Scientist: The target is a 3D domain-containing protein from Verrucomicrobiota, and the sequence may be only one domain of it. 3D domains take their name from three conserved aspartates. The binder is a nanobody of 116 residues.

Target sequence: MKLRVARLVTCATLSILFVGCAGRSLPEYEDPLPRSQFMVVRTTAYTHTESDHRPYRNSSAAGTTLDSGPVRSAAADWARWPAGTIFLILATGRLYQVDDYGWALSGRNTIDLYCPSSAEMNDWGVRRVTIQILKWGDPWKSYRILRPRREYAHVRRMLDEIHNFY

Starting nanobody: QVQLVESGGGLVRTGGSLRLSCAASGSTLADLLFKWYRQAPGLQREWIATINPLNSKVYASSVEGRFTGSRENEETVYLYLNNLEPEDTAVYYCEVIDLDTLRSYWGQGTQVTVSS

This is the structural model for those sequences.
């Protein structure tokens, strides 16, 4: 009598693992952080030489140039940190403007920090930092920029959240 | 066009104190963020303090507890240097960032010399 029926239960467990690892269309949703002037956030780093940035070399989704000057570019979920948000990382004294977004950032409390070189990017790694919000971006400017791209699931999630939050 | 003038540098003995000032002029800027840097001979410029328009202050670990920033008004900040050591000898620079334009402006620096 068929030992293969017990293997079918194992296949169902693999389906759960598949859904947990790669099967979802969007990253796992995190509850938004409470809106505050000071926040502890998860940060990652990116640079213009990464292959996933190649089509938009030195250009952000907001149409600004990725910049390593006195205020650097950052990418985030625009419902959480609207485009134009300016923040300070307390540990480094460095300023950022949110001017980009991405699939992996939608629904997440992660900010992706522009670094001018791969060496700086790799040295940063993934870390939690305290940020201070100096100016909040305009959520309705963010909405206007995002709305033409609503065919993408990650953009629709941000658009819906902007309506719910603001 | 914003212009910056740093002042208050000088010669002081170990354990002494100085007050540096940074004054911005030439604009009716409301949202100015001030940063202090120093550069010792042969070294890279070091960030040491940030004073934002919300009057919050952030310090590099190398100076925390000894240096204190304050904002007198929208266009003028101070940096109080206490318990100075010979290693604090440097040219101290002020940078102002206009948070509306995201442009920055630099002063010419003020020399601080700490003798033993």
């Amino acid at each position: 009598m068929k030992l293969r029926v017990a293997r079918l239960v194992t296949c169902a467990t693999l389906s759960i693992l598949f859904v947990g690892c790669a099967g979802r269309s969007l990253p796992e949703y995190e509850d938004p952080l409470p809106r505050s002037q000071f926040m502890v956030v998860r940060t990652t780093a990116y640079t213009h030489t990464e292959s996933d940035h190649r089509p938009y070399r030195n250009s952000s989704a907001a149409g600004t140039t990725l910049d390593s000057g006195p205020v650097r570019s950052a990418a985030a979920d625009w419902a959480r940190w609207p485009a134009g948000t300016i923040f300070l990382i307390l540990a480094t004294g460095r300023l950022y403007q949110v001017d980009d977004y991405g699939w992996a950032l939608s629904g997440r409390n992660t900010i992706d920090l522009y670094c001018p070189s791969s060496a700086e990017m790799n040295d940063w790694g993934v870390r939690r930092v305290t940020i201070q919000i100096l100016k909040w971006g305009d959520p309705w400017k963010s909405y206007r920029i995002l709305r033409p791209r609503r065919e993408y699931a990650h953009v629709r999630r941000m658009l819906d959240e902007i309506h719910n939050f603001y | 066009q914003v212009q910056l003038v740093e002042s208050g540098g000088g010669l002081v003995r170990t354990g002494g104190s100085l007050r540096l000032s940074c004054a911005a002029s030439g604009s009716t800027l409301a949202d100015l963020l001030f940063k202090w840097y120093r550069q010792a001979p042969g070294l890279q410029r070091e960030w040491i303090a940030t004073i934002n328009p919300l009057n919050s202050k952030v310090y590099a670990s190398s100076v925390e507890g000894r240096f204190t920033g304050s904002r007198e008004n929208e266009e003028t900040v101070y940096l109080y240097l206490n318990n100075l050591e010979p290693e604090d000898t440097a040219v101290y620079y002020c940078e102002v960032i206009d948070l509306d334009t995201l442009r920055s402006y630099w002063g010419q620096g003020t020399q601080v010399t700490v003798s033993s």

Which part of the target does the nanobody face?

Colleague: Mostly a patch of β-strand. Ile86, Leu88, Leu95 and Leu134 make it greasy, Gln132 adds a polar spot, and Gly93 exposes backbone. Loop residues such as Pro70, Val71 and Leu90 to Thr92 complete it. In the starting model, the nanobody's CDR1 and CDR2 cover the strands and Leu90, while CDR3 reaches Pro70, Val71, Leu95 and Leu134. Both chains are numbered sequentially, so the nanobody numbers follow no antibody scheme. Every structure and every verdict on binding here is computed; nothing has been measured.

Scientist: Then the starting design is the first incumbent, and each step is judged against the incumbent of the moment. The first step pairs Thr50→Arg in CDR2 with Ile97→Pro in CDR3. How does it do?

Colleague: With Thr50→Arg and Ile97→Pro, the modelled interface deteriorates badly, so the incumbent stays. Thr50 sits against the target's Leu88, and Ile97 against Pro70 and Leu95. The variant has no reliably predicted placement, so its new contacts can't be read. A likely reason is that arginine brings bulk and charge to a greasy spot, but proline may be just as much to blame.

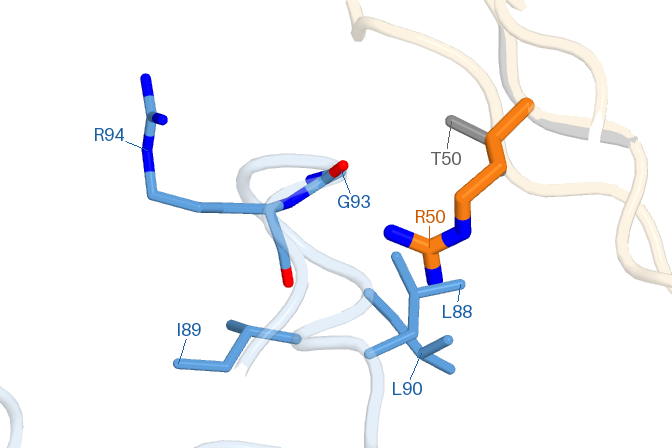
Close-up of Thr50→Arg, laid onto the earlier design's pose, with the old side chain gray, the new one orange and the target's Leu88, Ile89, Leu90, Gly93 and Arg94 blue. The close-ups each come from a single predicted structure, whose polar contacts are dashed; the description keeps to bonds found in a majority of the models.

Scientist: Next is a single substitution in CDR1, Leu33→Val. It trims a greasy side chain but keeps it greasy.

Colleague: Leu33→Val is a better predicted binder, and it becomes the incumbent. Residue 33 rests on the target's Leu95 before and after. Elsewhere, the nanobody's Leu99 now also reaches Ile86. Perhaps the smaller valine lets the surfaces settle together more closely, though the contacts only hint at that.

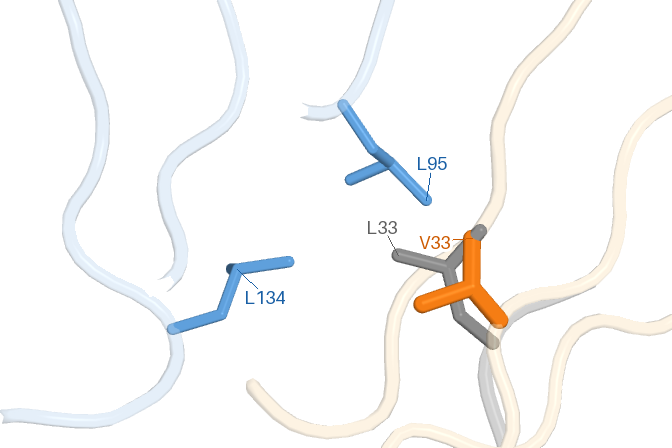
Close-up of Leu33→Val with the target's Leu95 and Leu134.

Scientist: Now two polar positions in CDR2: Asn52→Thr and Ser56→Asn, made together.

Colleague: For Asn52→Thr with Ser56→Asn, computed binding holds about level, and the incumbent stays. Asn52 and Ser56 each hydrogen-bond to the target's Gln132, and Asn52 also lies against Leu134. Thr52 keeps only the Leu134 contact, Asn56 touches Gln132 without a hydrogen bond, and the nanobody's Leu54 loses its hold on Leu134. Those losses would suggest a drop, so the contacts don't explain the level result.

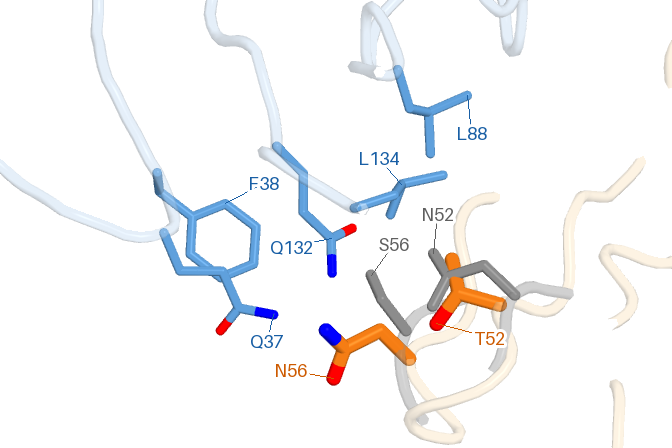
Close-up of Asn52→Thr and Ser56→Asn with the target's Gln37, Phe38, Leu88, Gln132 and Leu134.

Scientist: Over to CDR3, where Leu99→Thr and Asp100→Ser arrive together. One gives up grease, the other charge.

Colleague: Leu99→Thr plus Asp100→Ser is predicted to impair binding, clearly though not drastically. The incumbent is unchanged. Leu99 covers Ile86 and Leu134, while Asp100 forms a salt bridge with the target's Lys135. Thr99 only grazes Ile86, and Ser100 has no lasting partner. Losing greasy surface and a charge pair probably both matter, but this step can't divide the blame.

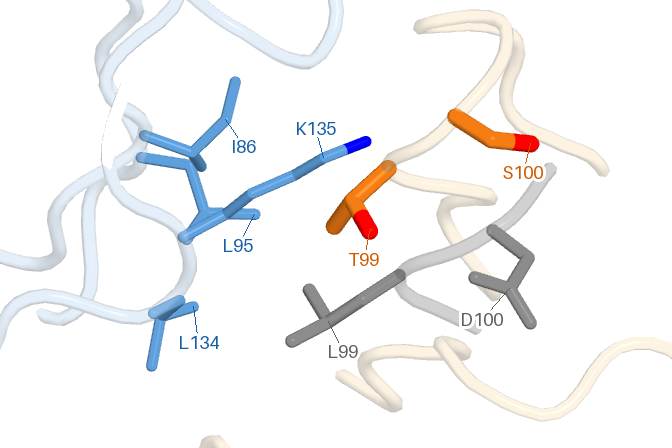
Close-up of Leu99→Thr and Asp100→Ser with the target's Ile86, Leu95, Leu134 and Lys135.

Scientist: What if position 99 goes larger instead? This step is Leu99→Trp, along with Ile97→Val.

Colleague: Ile97→Val with Leu99→Trp makes a far poorer predicted binder, and the incumbent holds. Ile97 touches Pro70 and Leu95, and Leu99 touches Ile86 and Leu134. The model can't place the variant dependably, so neither new side chain has contacts worth reading. My inference is that tryptophan is too bulky for the space leucine fills, but the pair alone doesn't prove it.

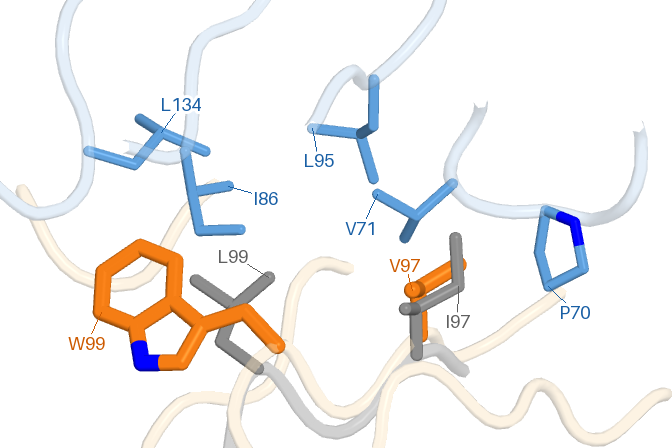
Close-up of Ile97→Val and Leu99→Trp with the target's Pro70, Val71, Ile86, Leu95 and Leu134.

Scientist: Back in CDR2, Asn52→Asp and Leu54→Val are both modest in size.

Colleague: Asn52→Asp with Leu54→Val sends computed binding down sharply, and the incumbent remains. Asn52 has its hydrogen bond to Gln132 and its contact with Leu134, which Leu54 shares. No dependable pose emerges for the variant. Aspartate's negative charge next to a leucine is a plausible cause, yet the shortened side chain at 54 could contribute.

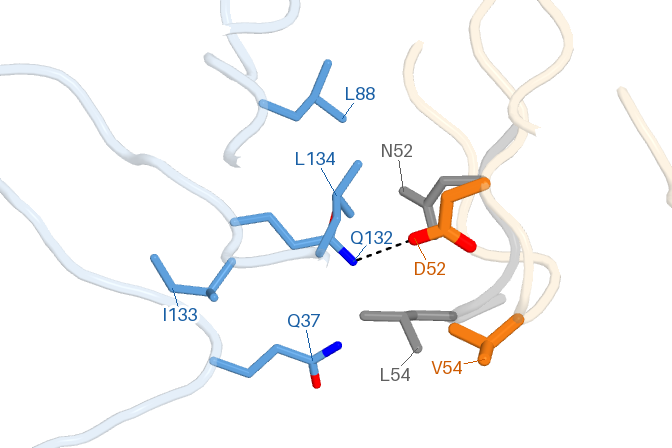
Close-up of Asn52→Asp and Leu54→Val with the target's Gln37, Leu88, Gln132, Ile133 and Leu134.

Scientist: Further along CDR2, Lys57→Ala and Val58→Tyr come as a pair.

Colleague: Lys57→Ala and Val58→Tyr are together predicted to improve binding, so this design is the new incumbent. Position 57 has no steady target contact before or after. Val58 touches only Leu90, whereas Tyr58 covers Leu88 and Leu90 and hydrogen-bonds to Gln132. The nanobody's Trp47 also picks up Ala91. Tyrosine suits a site that is greasy with a polar spot, so it is the likelier source of the gain, though the two substitutions aren't tested apart.

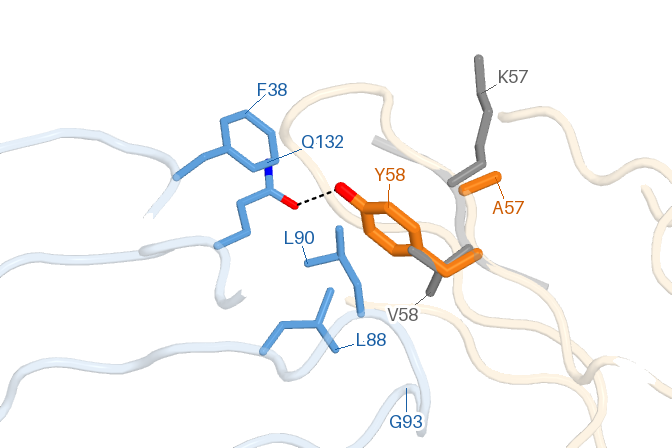
Close-up of Val58→Tyr and Lys57→Ala with the target's Phe38, Leu88, Leu90, Gly93 and Gln132.

Scientist: So Val33, Ala57 and Tyr58 are now carried forward. The next step makes two positions greasy and flexible in new ways: Ser56→Ile in CDR2 and Ile97→Met in CDR3.

Colleague: Given Ser56→Ile and Ile97→Met, the modelled interface deteriorates severely, and the incumbent stays. Ser56 hydrogen-bonds to Gln132, which isoleucine's side chain cannot do. Ile97 holds Pro70 and Leu95, and methionine is longer and floppier. Either change could be at fault, and the variant's pose is too uncertain to say which.

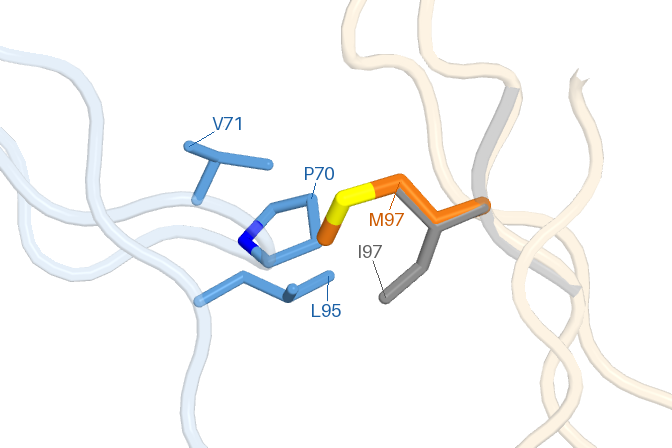
Close-up of Ile97→Met, laid onto the earlier design's pose, with the target's Pro70, Val71 and Leu95.

Scientist: Does the ring at 58 matter? Here Tyr58→Leu is joined by Glu95→Tyr at the start of CDR3.

Colleague: Tyr58→Leu with Glu95→Tyr is a much poorer predicted binder, leaving the incumbent in place. Tyr58 contributes its contacts with Leu88 and Leu90 and its hydrogen bond to Gln132; the nanobody's Glu95 merely brushes the target's Pro70. The variant's arrangement can't be trusted in detail. Leucine stays greasy but cannot make that hydrogen bond, which may explain part of the fall, while the new tyrosine at 95 remains a second suspect.

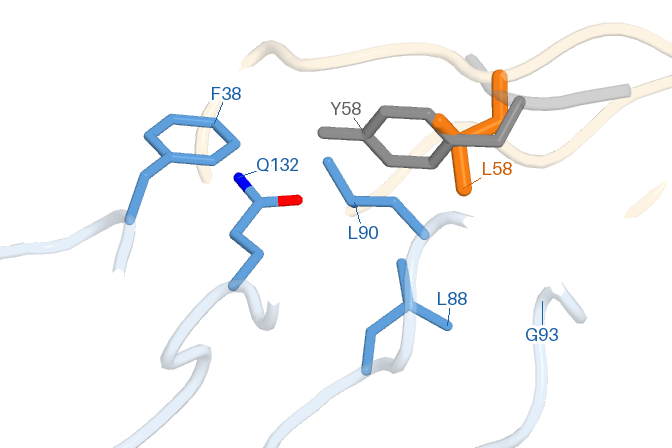
Close-up of Tyr58→Leu with the target's Phe38, Leu88, Leu90, Gly93 and Gln132.

Scientist: Now Asp31→Asn in CDR1, which removes a charge, and Ser104→Gly in CDR3, which removes a side chain.

Colleague: Asp31→Asn and Ser104→Gly make a better predicted binder, and the pair joins the incumbent. Oddly, the contacts thin out. Asp31 has a marginal touch on Lys135, and Asn31 has none. Ser104 rests on Pro70, and Gly104 only skims it. The salt bridge between the nanobody's Asp100 and Lys135 also disappears. Nothing in those contacts accounts for the gain, and the two substitutions can't be credited separately.

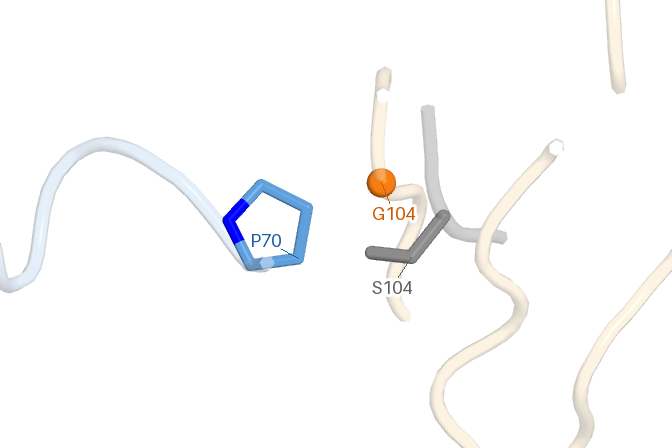
Close-up of Ser104→Gly with the target's Pro70.

Scientist: Position 99 again, this time alone: Leu99→Phe.

Colleague: Leu99→Phe drives computed binding far down, so leucine stays in the incumbent. Leu99 lies on Leu134, while Phe99 touches Ile86, Leu134 and Lys135. More contacts therefore accompany a much worse prediction. The aromatic ring may be too big to fit without strain, though the contact list itself doesn't show that.

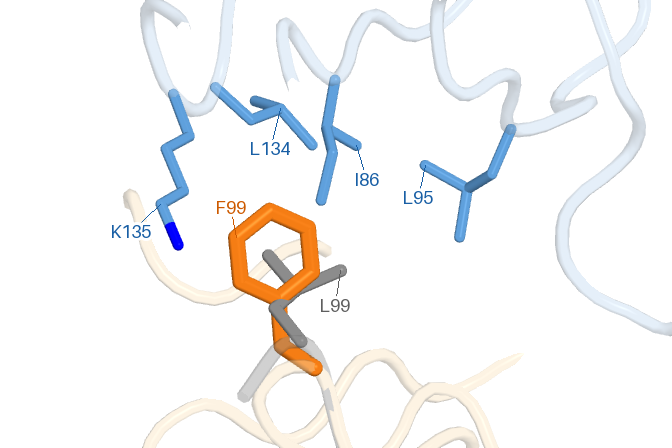
Close-up of Leu99→Phe with the target's Ile86, Leu95, Leu134 and Lys135.

Scientist: And a ring with a hydroxyl? Leu99→Tyr comes with Arg103→Trp, also in CDR3.

Colleague: Leu99→Tyr with Arg103→Trp is predicted to impair binding heavily, and the incumbent is untouched. Tyr99 reaches Ile86 as well as Leu134, position 103 just grazes Pro70 either way, and the Asp100 to Lys135 salt bridge returns. Even so, the prediction collapses. Excess bulk at 99 is again a reasonable guess, with Trp103 a possible accomplice.

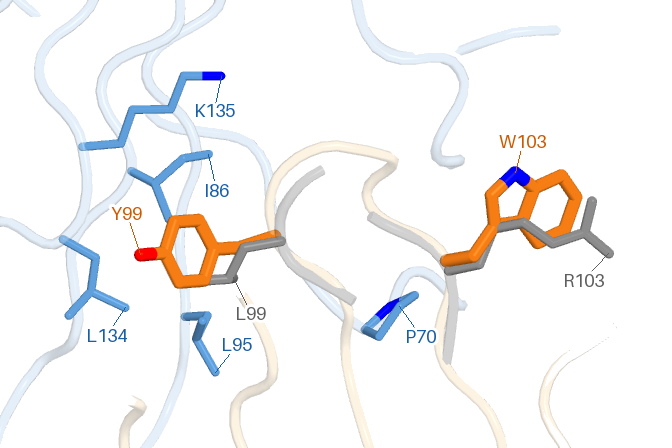
Close-up of Leu99→Tyr and Arg103→Trp with the target's Pro70, Ile86, Leu95, Leu134 and Lys135.

Scientist: Asn52→Asp returns in the next step, now with Leu54→Ile.

Colleague: Asn52→Asp and Leu54→Ile bring a steep deterioration of the modelled interface, and the incumbent survives. Asp52 keeps the hydrogen bond to Gln132 but leaves Leu134. Ile54 drops Leu134 too, skimming Gln37 and Gln132 instead. The nanobody's Leu102 gains Ile86, which evidently doesn't compensate. Lost greasy contact with Leu134 is the simplest reading, shared between both positions.

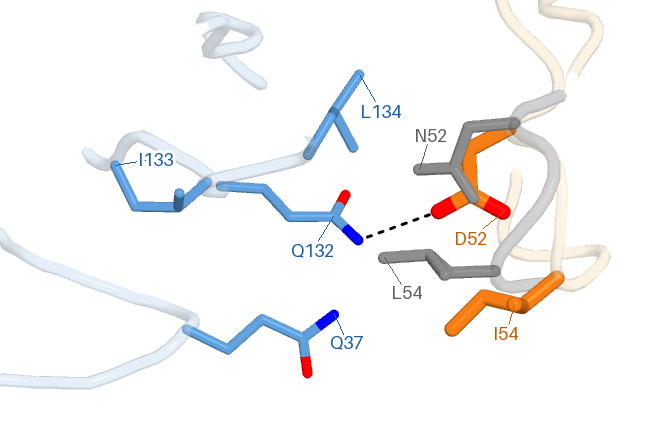
Close-up of Asn52→Asp and Leu54→Ile with the target's Gln37, Gln132, Ile133 and Leu134.

Scientist: Ile97→Val has appeared before with a partner. What does it do alone?

Colleague: Ile97→Val by itself leaves computed binding essentially unchanged, so the incumbent keeps isoleucine. Both side chains touch Pro70 and Leu95. They are similar in shape and greasiness, which probably explains the tie. It also suggests that valine isn't the main trouble in the earlier pair with Trp99.

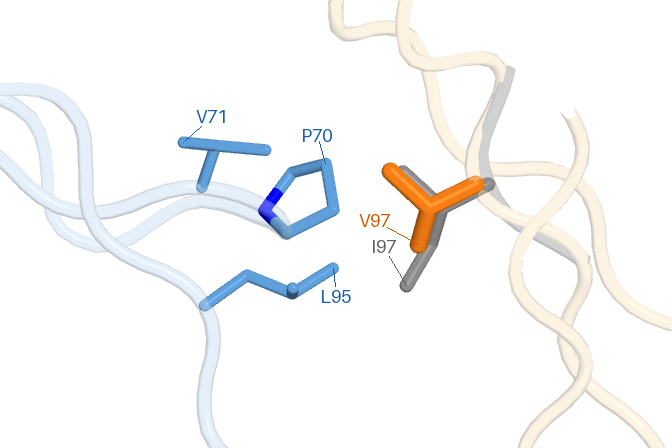
Close-up of Ile97→Val with the target's Pro70, Val71 and Leu95.

Scientist: Then Ser56→Thr and Tyr58→Asp, both in CDR2.

Colleague: Ser56→Thr with Tyr58→Asp yields a far poorer predicted binder, and the incumbent stands. Thr56 gains a hydrogen bond to Gln132, where Ser56 has only a glancing touch. Asp58, however, keeps just Leu90, giving up Leu88 and Gln132. The nanobody's Thr50 also loses its hydrogen bond to the backbone of Gly93. A small charged side chain is probably a poor stand-in for tyrosine on this greasy surface.

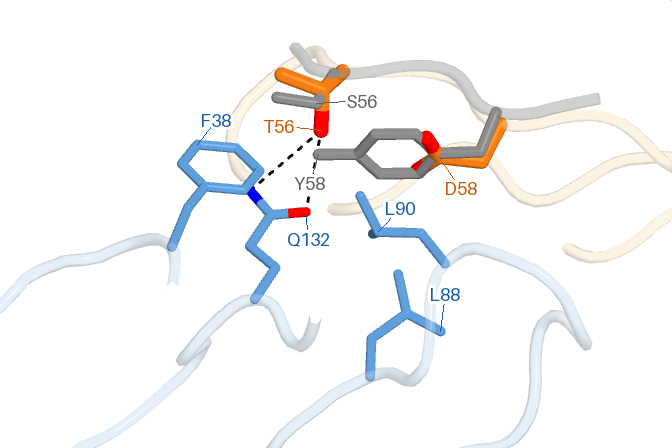
Close-up of Tyr58→Asp and Ser56→Thr with the target's Phe38, Leu88, Leu90 and Gln132.

Scientist: Where does that leave the best design?

Colleague: The incumbent after Asp31→Asn and Ser104→Gly is the overall best, and it is a far better predicted binder than the start. It carries Asn31, Val33, Ala57, Tyr58 and Gly104.

Final nanobody: QVQLVESGGGLVRTGGSLRLSCAASGSTLANLVFKWYRQAPGLQREWIATINPLNSAYYASSVEGRFTGSRENEETVYLYLNNLEPEDTAVYYCEVIDLDTLRGYWGQGTQVTVSS

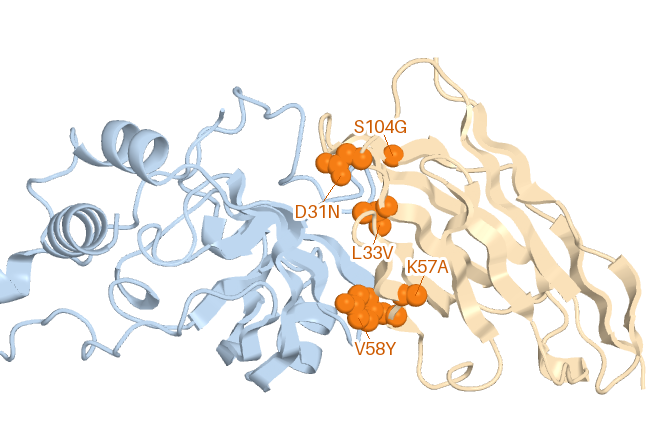
The whole final complex, with the target pale blue, the binder pale orange and the side chains that differ from the start shown as orange spheres.

Scientist: What, then, does this target want from a binder?

Colleague: The predictions favor compact, greasy side chains over the leucines, with polar groups only where they have a partner. In CDR1, valine at 33 beats leucine against Leu95. In CDR3, position 97 accepts isoleucine or valine, while proline and methionine fail in pairs. Position 99 favors leucine: phenylalanine fails alone, tryptophan and tyrosine fail with partners, and threonine does too, less severely.

In CDR2, tyrosine at 58 looks best, joining Leu88, Leu90 and Gln132, though it arrives with Ala57, and leucine and aspartate there are tested only in pairs. Asparagine at 52 and leucine at 54 serve Gln132 and Leu134. Threonine at 52 is tolerated alongside Asn56, but aspartate at 52 fails both times, each time with leucine 54 also replaced. Thr50, beside Leu88 and Gly93, is best left small and uncharged, with the caution that arginine is tried only alongside proline. Lys35, Trp47 and Leu102 also hold contacts, but no step changes them.

What to avoid is oversized rings at 99 and charge over the leucines. Nor is a longer contact list a safe guide: Phe99 adds contacts and fares far worse, while the best design does without the salt bridge to Lys135.